Scientist: Let's start with the two sequences. The target is a beta-lactamase hydrolase-like, protein phosphatase-like domain-containing protein from unclassified Betaproteobacteria, possibly just one domain of it.
Target: MQQLLFTGLFMNHTPHWITDEIAISGQISVENLHDIKKMGFKSIICNRPDFESDKKQPTKISIENEAKNLGISFEFLPVSSNYQSEEEASKMATHLDKLPKPILAYCRTGGRCSSLIGLSVQLGFYKF
Binder, a 73-residue minibinder, as it starts: QRRRFRSAQSLLIFFRLIFDYYRENRRRRGRRGYFSFGRLVRFARKLFRRFAGDDPEAVREFRRLLERVRRNQ

Co-folded model of the target and the binder:
Amino acid sequence: MQQLLFTGLFMNHTPHWITDEIAISGQISVENLHDIKKMGFKSIICNRPDFESDKKQPTKISIENEAKNLGISFEFLPVSSNYQSEEEASKMATHLDKLPKPILAYCRTGGRCSSLIGLSVQLGFYKF
Amino acid sequence: QRRRFRSAQSLLIFFRLIFDYYRENRRRRGRRGYFSFGRLVRFARKLFRRFAGDDPEAVREFRRLLERVRRNQ
Repeated sequence: MQQLLFTGLFMNHTPHWITDEIAISGQISVENLHDIKKMGFKSIICNRPDFESDKKQPTKISIENEAKNLGISFEFLPVSSNYQSEEEASKMATHLDKLPKPILAYCRTGGRCSSLIGLSVQLGFYKF
Repeated sequence: QRRRFRSAQSLLIFFRLIFDYYRENRRRRGRRGYFSFGRLVRFARKLFRRFAGDDPEAVREFRRLLERVRRNQ
């Protein structure tokens, strides 16, 4: 499962741990949340705006509702696929600092999440 | 100072996702963001050295990543 599992331009819904406290993934679905809970995640950050691709993209509210049912904190911080601001990076850093750990951040492919975390560190808002 | 990265491979995947995002977005209008390529490379080198610089296999993989990224800039 060479480079195609890790690299294309996206990750699937399976969390990839960056640190002991932060994992990233591509798009998750409502049925994934039981496993996410079982893996020990206490918080989810959604960086993906609703209605971004085809009709099969789950809405953030459907994910948020199931997360709440399972006792998982949920934060919606949508960023576009093509631009990330200092304000968004600052808000991301605040979430990474303050949310119950461990945290799963997701977008379509994991790329935006990773880039936004990277930007927050580069700007001095967040420290590993 | 707390140790943060799960492994050298976790860090390399993180950088790969960041550099792939940069490459995909540098050609689109209005996509300057806060990353210059040079700043992104300096960021990656600094973080890599801190968390995985003592792993020879990871060092080789990181060098390959940077070579590929520079070639495709």
Where does the binder sit?

Colleague: Mostly on target residues His16 to Asp20, Ser81 to Glu86, Arg112 to Leu123, and Phe128. The binder's helix 1 supplies much of the contact, with Phe14 against the target's Ile18, Ser114, Ile117 and Phe128. Its Arg6, in the loop before that helix, forms a salt bridge with the target's Asp20. Nothing here is measured: the structures are computed, and each effect I report rests on how a structure prediction model scores the interface.

Scientist: Take two helix 1 mutations, Phe14 to Leu and Arg16 to Val. Do they improve complementarity with the target?

Colleague: No, predicted binding worsens by a large margin, and the running best stays put. Phe14 fills the spot I described, and Arg16 packs on the target's Thr7. With both changed, the model can't place the binder reliably. Leucine is smaller and has no ring, so it may fill Phe14's place poorly, but the pair was changed together.

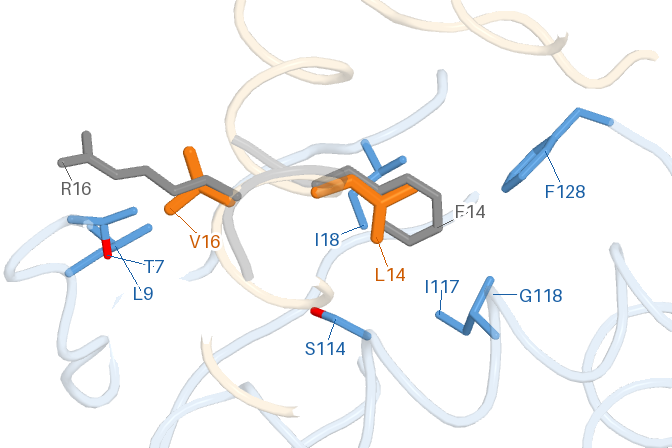
Phe14 to Leu and Arg16 to Val near target residues Ile18, Ser114, Ile117 and Phe128, with the old side chains gray, the new ones orange and the target's residues blue. These views use one predicted model apiece and draw its polar contacts as dashes; a bond that most other predictions lack is treated as absent in the text.

Scientist: Next, two loop residues: Phe5 to Leu and Phe35 to Leu. Helps, hurts, or neutral?

Colleague: Hurts, by prediction, so neither is kept. Phe5 packs on the target's Ile18 and Phe128; Leu5 keeps only Ile18. Phe35 packs on Leu119 and Gln122, while Leu35 holds nothing steadily. The likely cause is lost aromatic surface, though the two losses can't be weighed separately.

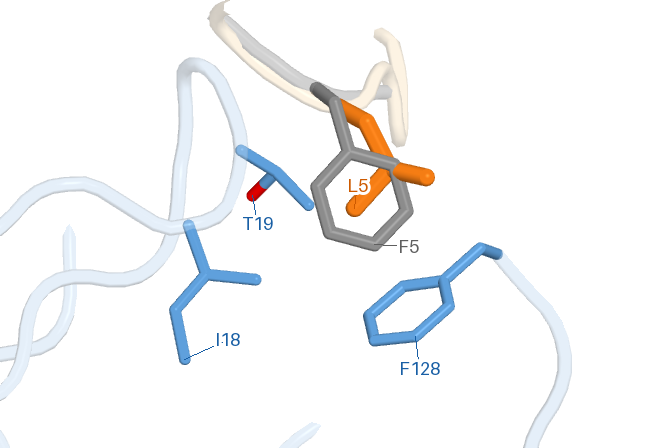
Phe5 to Leu beside target residues Ile18, Thr19 and Phe128.

Scientist: Now Ser10 to Tyr on helix 1 with Phe51 to Met on helix 2. Can that variant out-bind the running best?

Colleague: No, it is predicted to fall far short, and the running best stands. Ser10 hydrogen-bonds to the backbone of the target's Trp17 and packs on Ile18; Tyr10 packs on His16 instead. Met51 trades Phe128 for Thr19. The whole pose shifts, and Phe5 loses both its partners. Tyrosine's bulk at a spot that held a small serine may be forcing the shift.

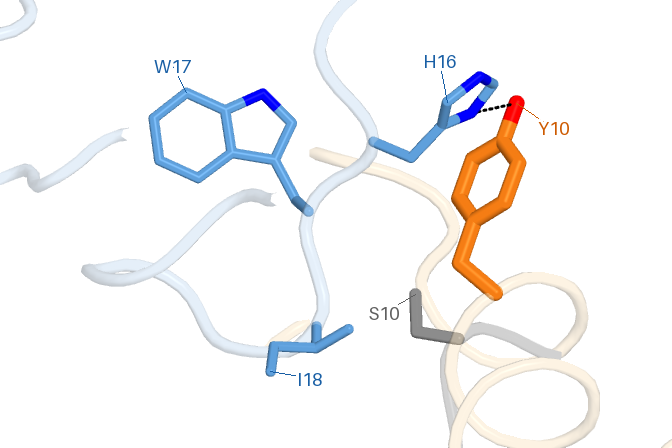
Ser10 to Tyr beside target residues His16, Trp17 and Ile18.

Scientist: If Arg68 to Gln were made, out on helix 3, would you call the result a stronger or weaker binder?

Colleague: Neither; it is predicted to be comparable to before, and the running best is kept. Neither side chain has a steady contact with the target, which probably explains the indifference.

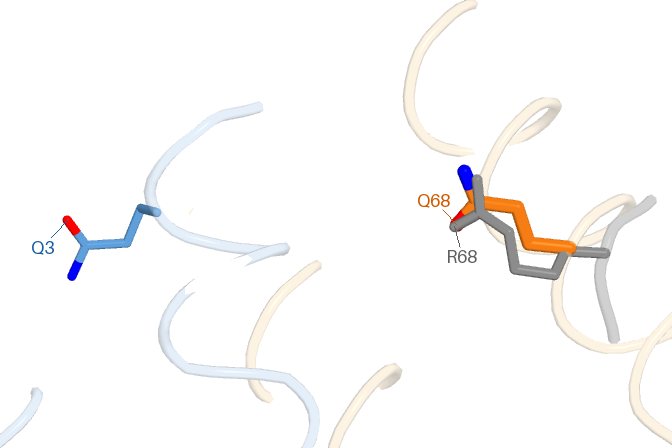
Arg68 to Gln, with target residue Gln3.

Scientist: Four at once: Arg4 to Lys in the first loop, Phe43 to Ile and Phe51 to Tyr on helix 2, and Arg68 to Tyr. Does this reduce the binder's affinity for the target?

Colleague: Yes, predicted affinity seems to decrease, and none of the four is carried forward. Lys4 and Tyr51 both give up packing on the target's Phe128. Ile43 keeps Val121 and Gln122 but loses Gly118. Tyr68 only grazes the target's Leu5. A few new contacts appear elsewhere, evidently not enough to compensate. The blame can't be divided.

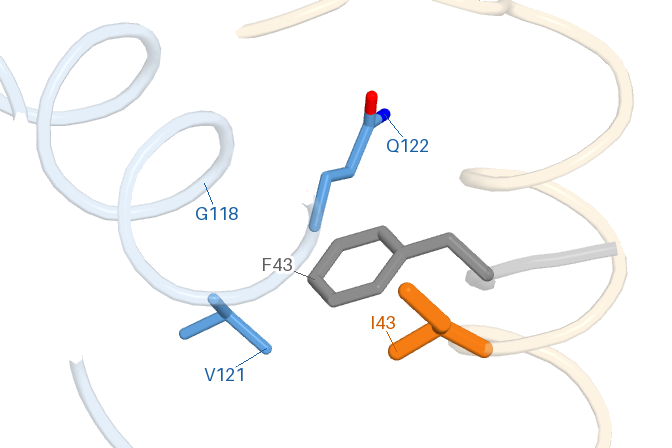
Phe43 to Ile beside target residues Gly118, Val121 and Gln122.

Scientist: Arg6 to Gln, Phe14 to Asp, Leu17 to Tyr and Arg50 to Pro. Is that a neutral change as far as binding goes?

Colleague: No, it's detrimental, and heavily so by prediction; the running best is untouched. Arg6 has its salt bridge to the target's Asp20, Leu17 packs on Met11 and Ser114, and Arg50, on helix 2, hydrogen-bonds to the backbone of Phe128. None of this survives in a trustworthy pose. A charged aspartate in Phe14's greasy surroundings is one plausible culprit among four.

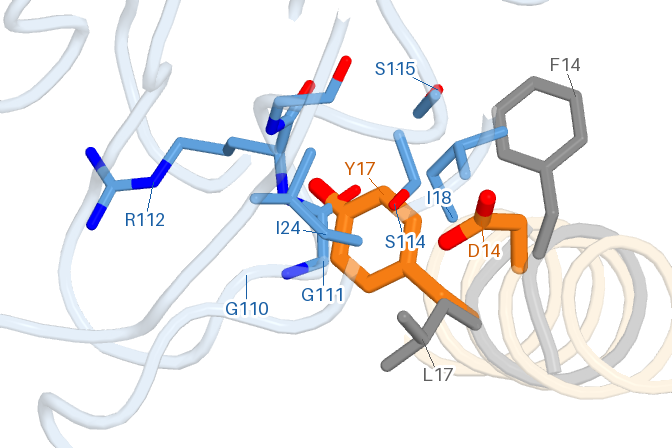
Leu17 to Tyr and Phe14 to Asp, laid onto the earlier design's pose, near target residues Ile18, Gly111 and Ser114.

Scientist: What about Phe5 to His, Arg28 to Thr, Arg31 to Gln and Arg50 to Val? Do they improve complementarity?

Colleague: No, binding is predicted to be much worse, and the running best remains. Arg28 and Arg31, in the loop after helix 1, have little or no contact to lose. Phe5 and Arg50 have more: packing on Ile18 and Phe128, and the bond to Phe128's backbone. Valine can't make that side-chain hydrogen bond, which may contribute to the loss of a dependable pose.

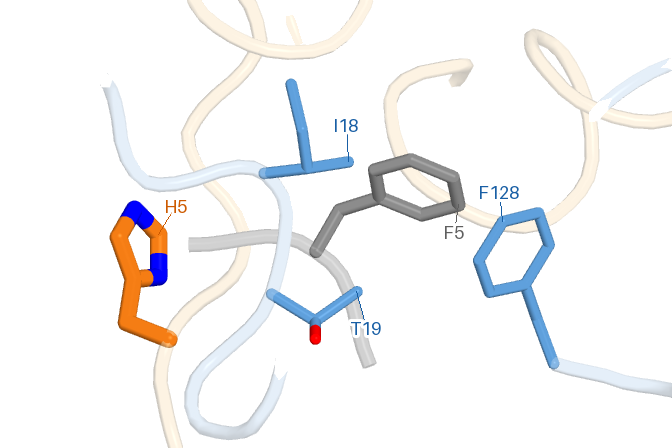
Phe5 to His, laid onto the earlier design's pose, near target residues Ile18, Thr19 and Phe128.

Scientist: Rate this set: Arg4 to His, Phe5 to Tyr, Glu24 to Leu at the end of helix 1, and Leu47 to Phe on helix 2.

Colleague: Hurts, according to the prediction, so the set is dropped. His4 gains a hydrogen bond to the backbone of the target's Asp20, and Phe47 adds Thr19 to its Phe128 contact. But Tyr5 merely brushes Trp17, and as the pose shifts, Arg6 loses its backbone pairing with Ile18. Tyrosine's added polar group may suit Phe5's greasy site poorly.

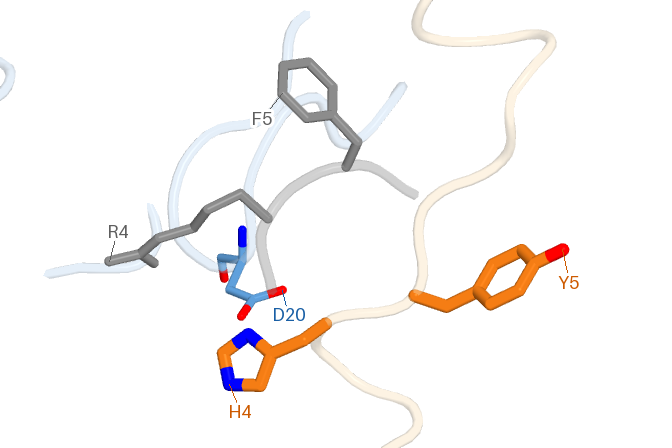
Arg4 to His and Phe5 to Tyr, with the old binder laid onto the new pose, near target residue Asp20.

Scientist: Arg4 to Phe, Phe5 to Gln, Phe14 to Thr and Arg16 to Thr: can that variant out-bind the running best?

Colleague: No, it falls well short in the predictions, and the running best holds. The binder's placement becomes unreliable. Two aromatic side chains that pack on the target's Ile18 and Phe128 are replaced by polar ones, probably a poor trade, though Arg4 and Arg16 changed too.

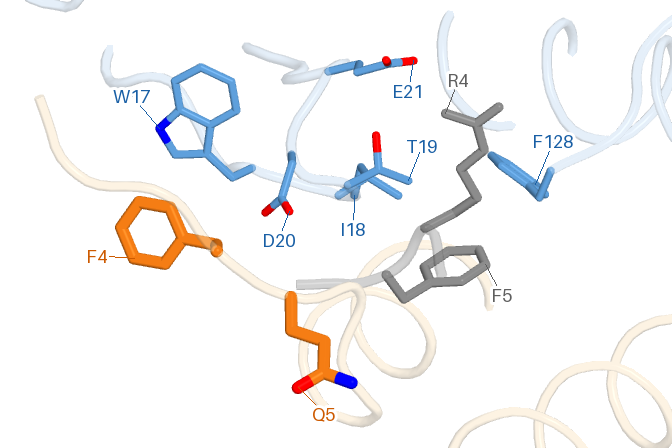
Arg4 to Phe and Phe5 to Gln, laid onto the earlier design's pose, near target residues Ile18, Asp20 and Phe128.

Scientist: Say Gln1 to Leu, Phe5 to Tyr, Tyr34 to Leu in the loop between helices 1 and 2, and Leu40 to Trp on helix 2. Stronger or weaker?

Colleague: Weaker, as predicted, and the running best is retained. Leu34 actually does well for contacts, packing on the target's Ser85, Glu86 and Leu119, with a backbone hydrogen bond to Gln122. Trp40 touches Gln122 as lightly as Leu40 did, and Leu1 has no steady contact. Tyr5 again leaves Ile18 and Phe128, and Arg6 again loses its backbone pairing. That shared loss may matter most, but no variant isolates it.

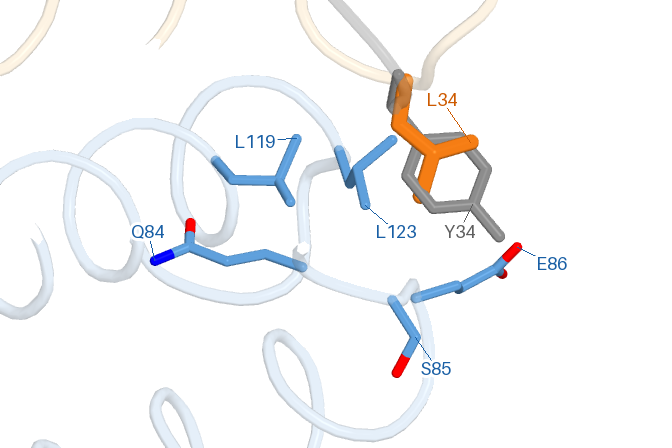
Tyr34 to Leu beside target residues Glu86, Leu119 and Leu123.

Scientist: A single mutation, Phe14 to Pro. Does it reduce affinity?

Colleague: Yes, predicted affinity seems to decrease greatly, and Phe14 stays. With nothing else changed, the effect belongs to this position: the binder no longer has a believable pose. Proline removes the aromatic ring and tends to disrupt helices, so either could be at work.

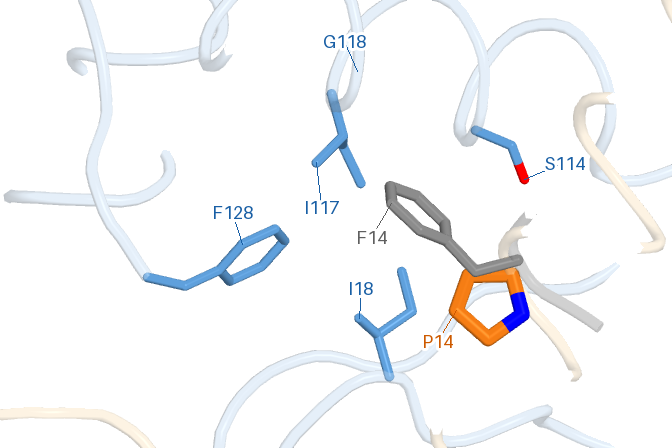
Phe14 to Pro near target residues Ile18, Ser114, Ile117 and Phe128.

Scientist: Arg4 to Ala, Tyr21 to Asn and Asn25 to Gly on helix 1, and Lys46 to Arg on helix 2. Is that neutral?

Colleague: No, it's beneficial by prediction, a plain gain, and all four mutations enter the running best. Tyr21 hydrogen-bonds to the backbone of the target's Ser81; Asn21 bonds to Gln84 and Ser115 instead, and packs on Gly111 and Arg112. Ala4 and Gly25 contact less than their predecessors, and residue 46 touches nothing steadily either way. Asparagine's polarity suits those polar neighbors, but the credit can't be assigned.

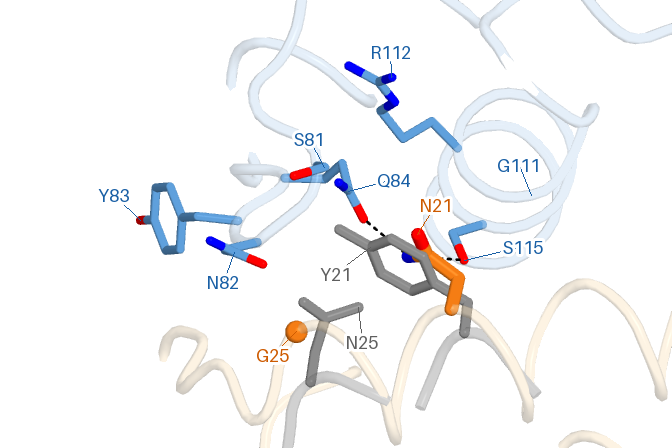
Tyr21 to Asn and Asn25 to Gly near target residues Ser81, Gln84, Arg112 and Ser115.

Scientist: On that new design, does Arg2 to Pro, near the start of the chain, improve complementarity?

Colleague: Yes, predicted binding plainly improves, and Pro2 is carried forward. Arg2 had no steady contact. Pro2 pairs backbone to backbone with the target's Asp20 and packs on Glu21. Those added contacts probably account for the gain, since this mutation came alone.

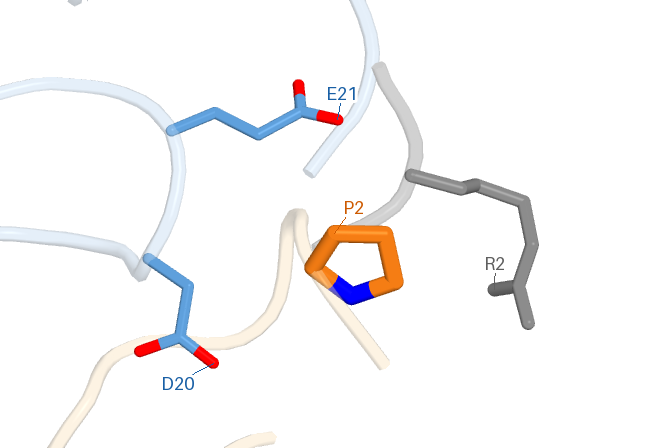
Arg2 to Pro, with the old binder laid onto the new pose, near target residues Asp20 and Glu21.

Scientist: Ser10 to Asn with Phe14 to Arg: helps, hurts, or neutral?

Colleague: Hurts, and badly, in the model's view; the running best keeps Ser10 and Phe14. Their contacts with the target's Trp17, Ile18, Ile117 and Phe128 are no longer predicted with any assurance. A charged arginine is a likely misfit where Phe14 packs, but Asn10's share is unknown.

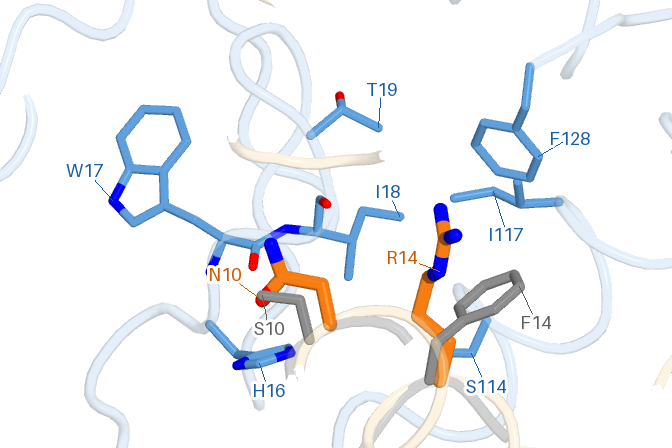
Phe14 to Arg and Ser10 to Asn, laid onto the earlier design's pose, near target residues Trp17, Ile18, Ile117 and Phe128.

Scientist: Can Ile18 to Glu on helix 1, with Arg50 to His, out-bind the running best?

Colleague: No, it is predicted to fall far behind, and both residues stay as they were. The binder's Ile18 packs on the target's Ser114, and Arg50 bonds to Phe128's backbone. Swapping an uncharged side chain for a charged one at 18 may be costly, but His50 could be responsible as well.

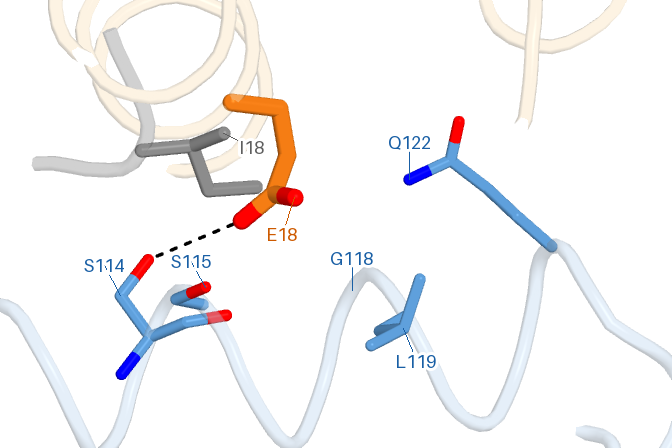
Ile18 to Glu near target residues Ser114, Ser115 and Gly118.

Scientist: Then Arg3 to Thr, Ser10 to Tyr, Arg31 to Gln and Phe51 to Trp. Stronger or weaker?

Colleague: Much weaker, by prediction, so the running best stands. In it, Arg3 forms salt bridges with the target's Glu21 and Asp97 and packs on Tyr126 and Phe128, while Arg31 packs on Tyr83. Uncharged threonine can't form those salt bridges, a probable part of the loss, alongside three other changes.

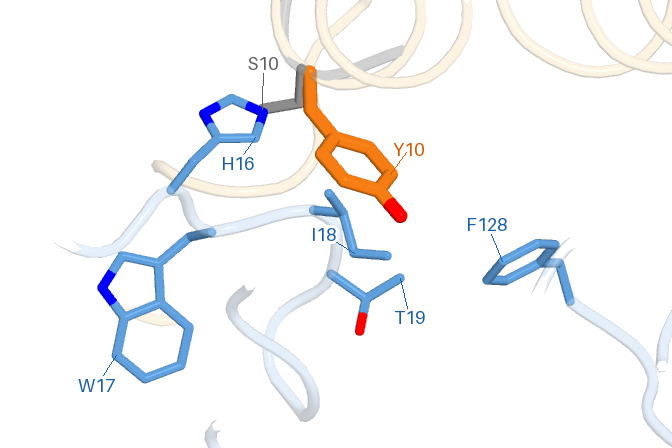
Ser10 to Tyr, laid onto the earlier design's pose, near target residues His16, Trp17 and Ile18.

Scientist: Ile13 to Thr and Ile18 to Met, both on helix 1. Do they reduce affinity?

Colleague: No, predicted affinity seems to increase, again plainly, and both are kept. Thr13 still packs on the target's His16. At 18, packing on Ser114 gives way to backbone hydrogen bonds with Ser114 and Ser115, and Asn21 regains a bond to Ser81's backbone. The contacts don't show which mutation matters more.

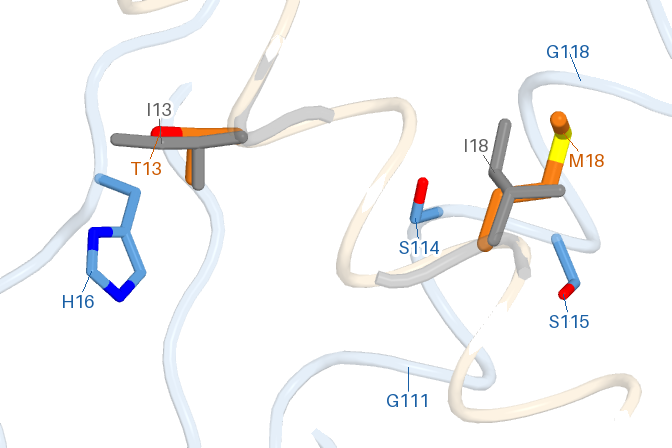
Ile18 to Met and Ile13 to Thr near target residues His16, Ser114 and Ser115.

Scientist: So which design comes out on top, and what does this target want from a binder?

Colleague: The one carrying Pro2, Ala4, Thr13, Met18, Asn21, Gly25 and Arg46. It is predicted to be far better than the start, with a confident interface.
Best design: QPRAFRSAQSLLTFFRLMFDNYREGRRRRGRRGYFSFGRLVRFARRLFRRFAGDDPEAVREFRRLLERVRRNQ

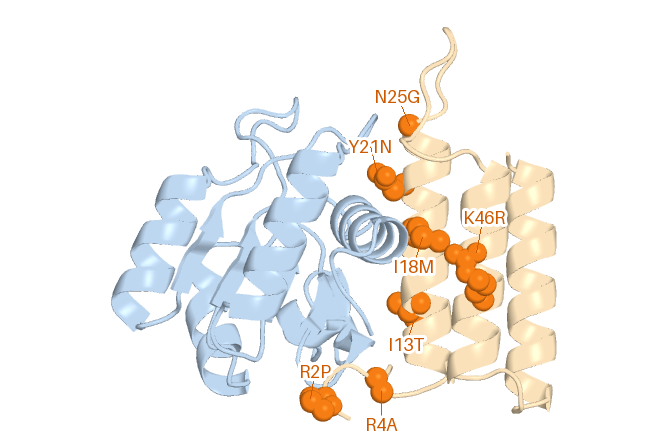
The whole final complex, with the target pale blue, the binder pale orange, and the side chains that differ from the start as orange spheres.

Colleague: As for lessons, the predictions favor an aromatic anchor at Phe14 above all. Leu, Asp, Thr, Pro and Arg all fail there, though only Pro was tried alone. Phe5 looks similar, facing the target's Ile18 and Phe128, but its replacements always had company. Keep greasy side chains at 35, 43, 47 and 51 for the target's Leu119 to Leu123 stretch and Phe128. Keep arginine at 3 and 6, opposite the acidic Asp20, Glu21 and Asp97, and at 50 for Phe128's backbone. Position 10 seems to want a small serine, and 21 accepts a polar asparagine among the target's Gln84 and Ser115. Avoid charge at 14 and probably at 18, and bulk at 10. Arginine at 4 seems dispensable, and Arg68, away from the interface, can become Gln at no predicted cost. Except for Phe14 to Pro, Arg2 to Pro and Arg68 to Gln, these mutations were tested in groups, so treat the lessons on single positions as leads.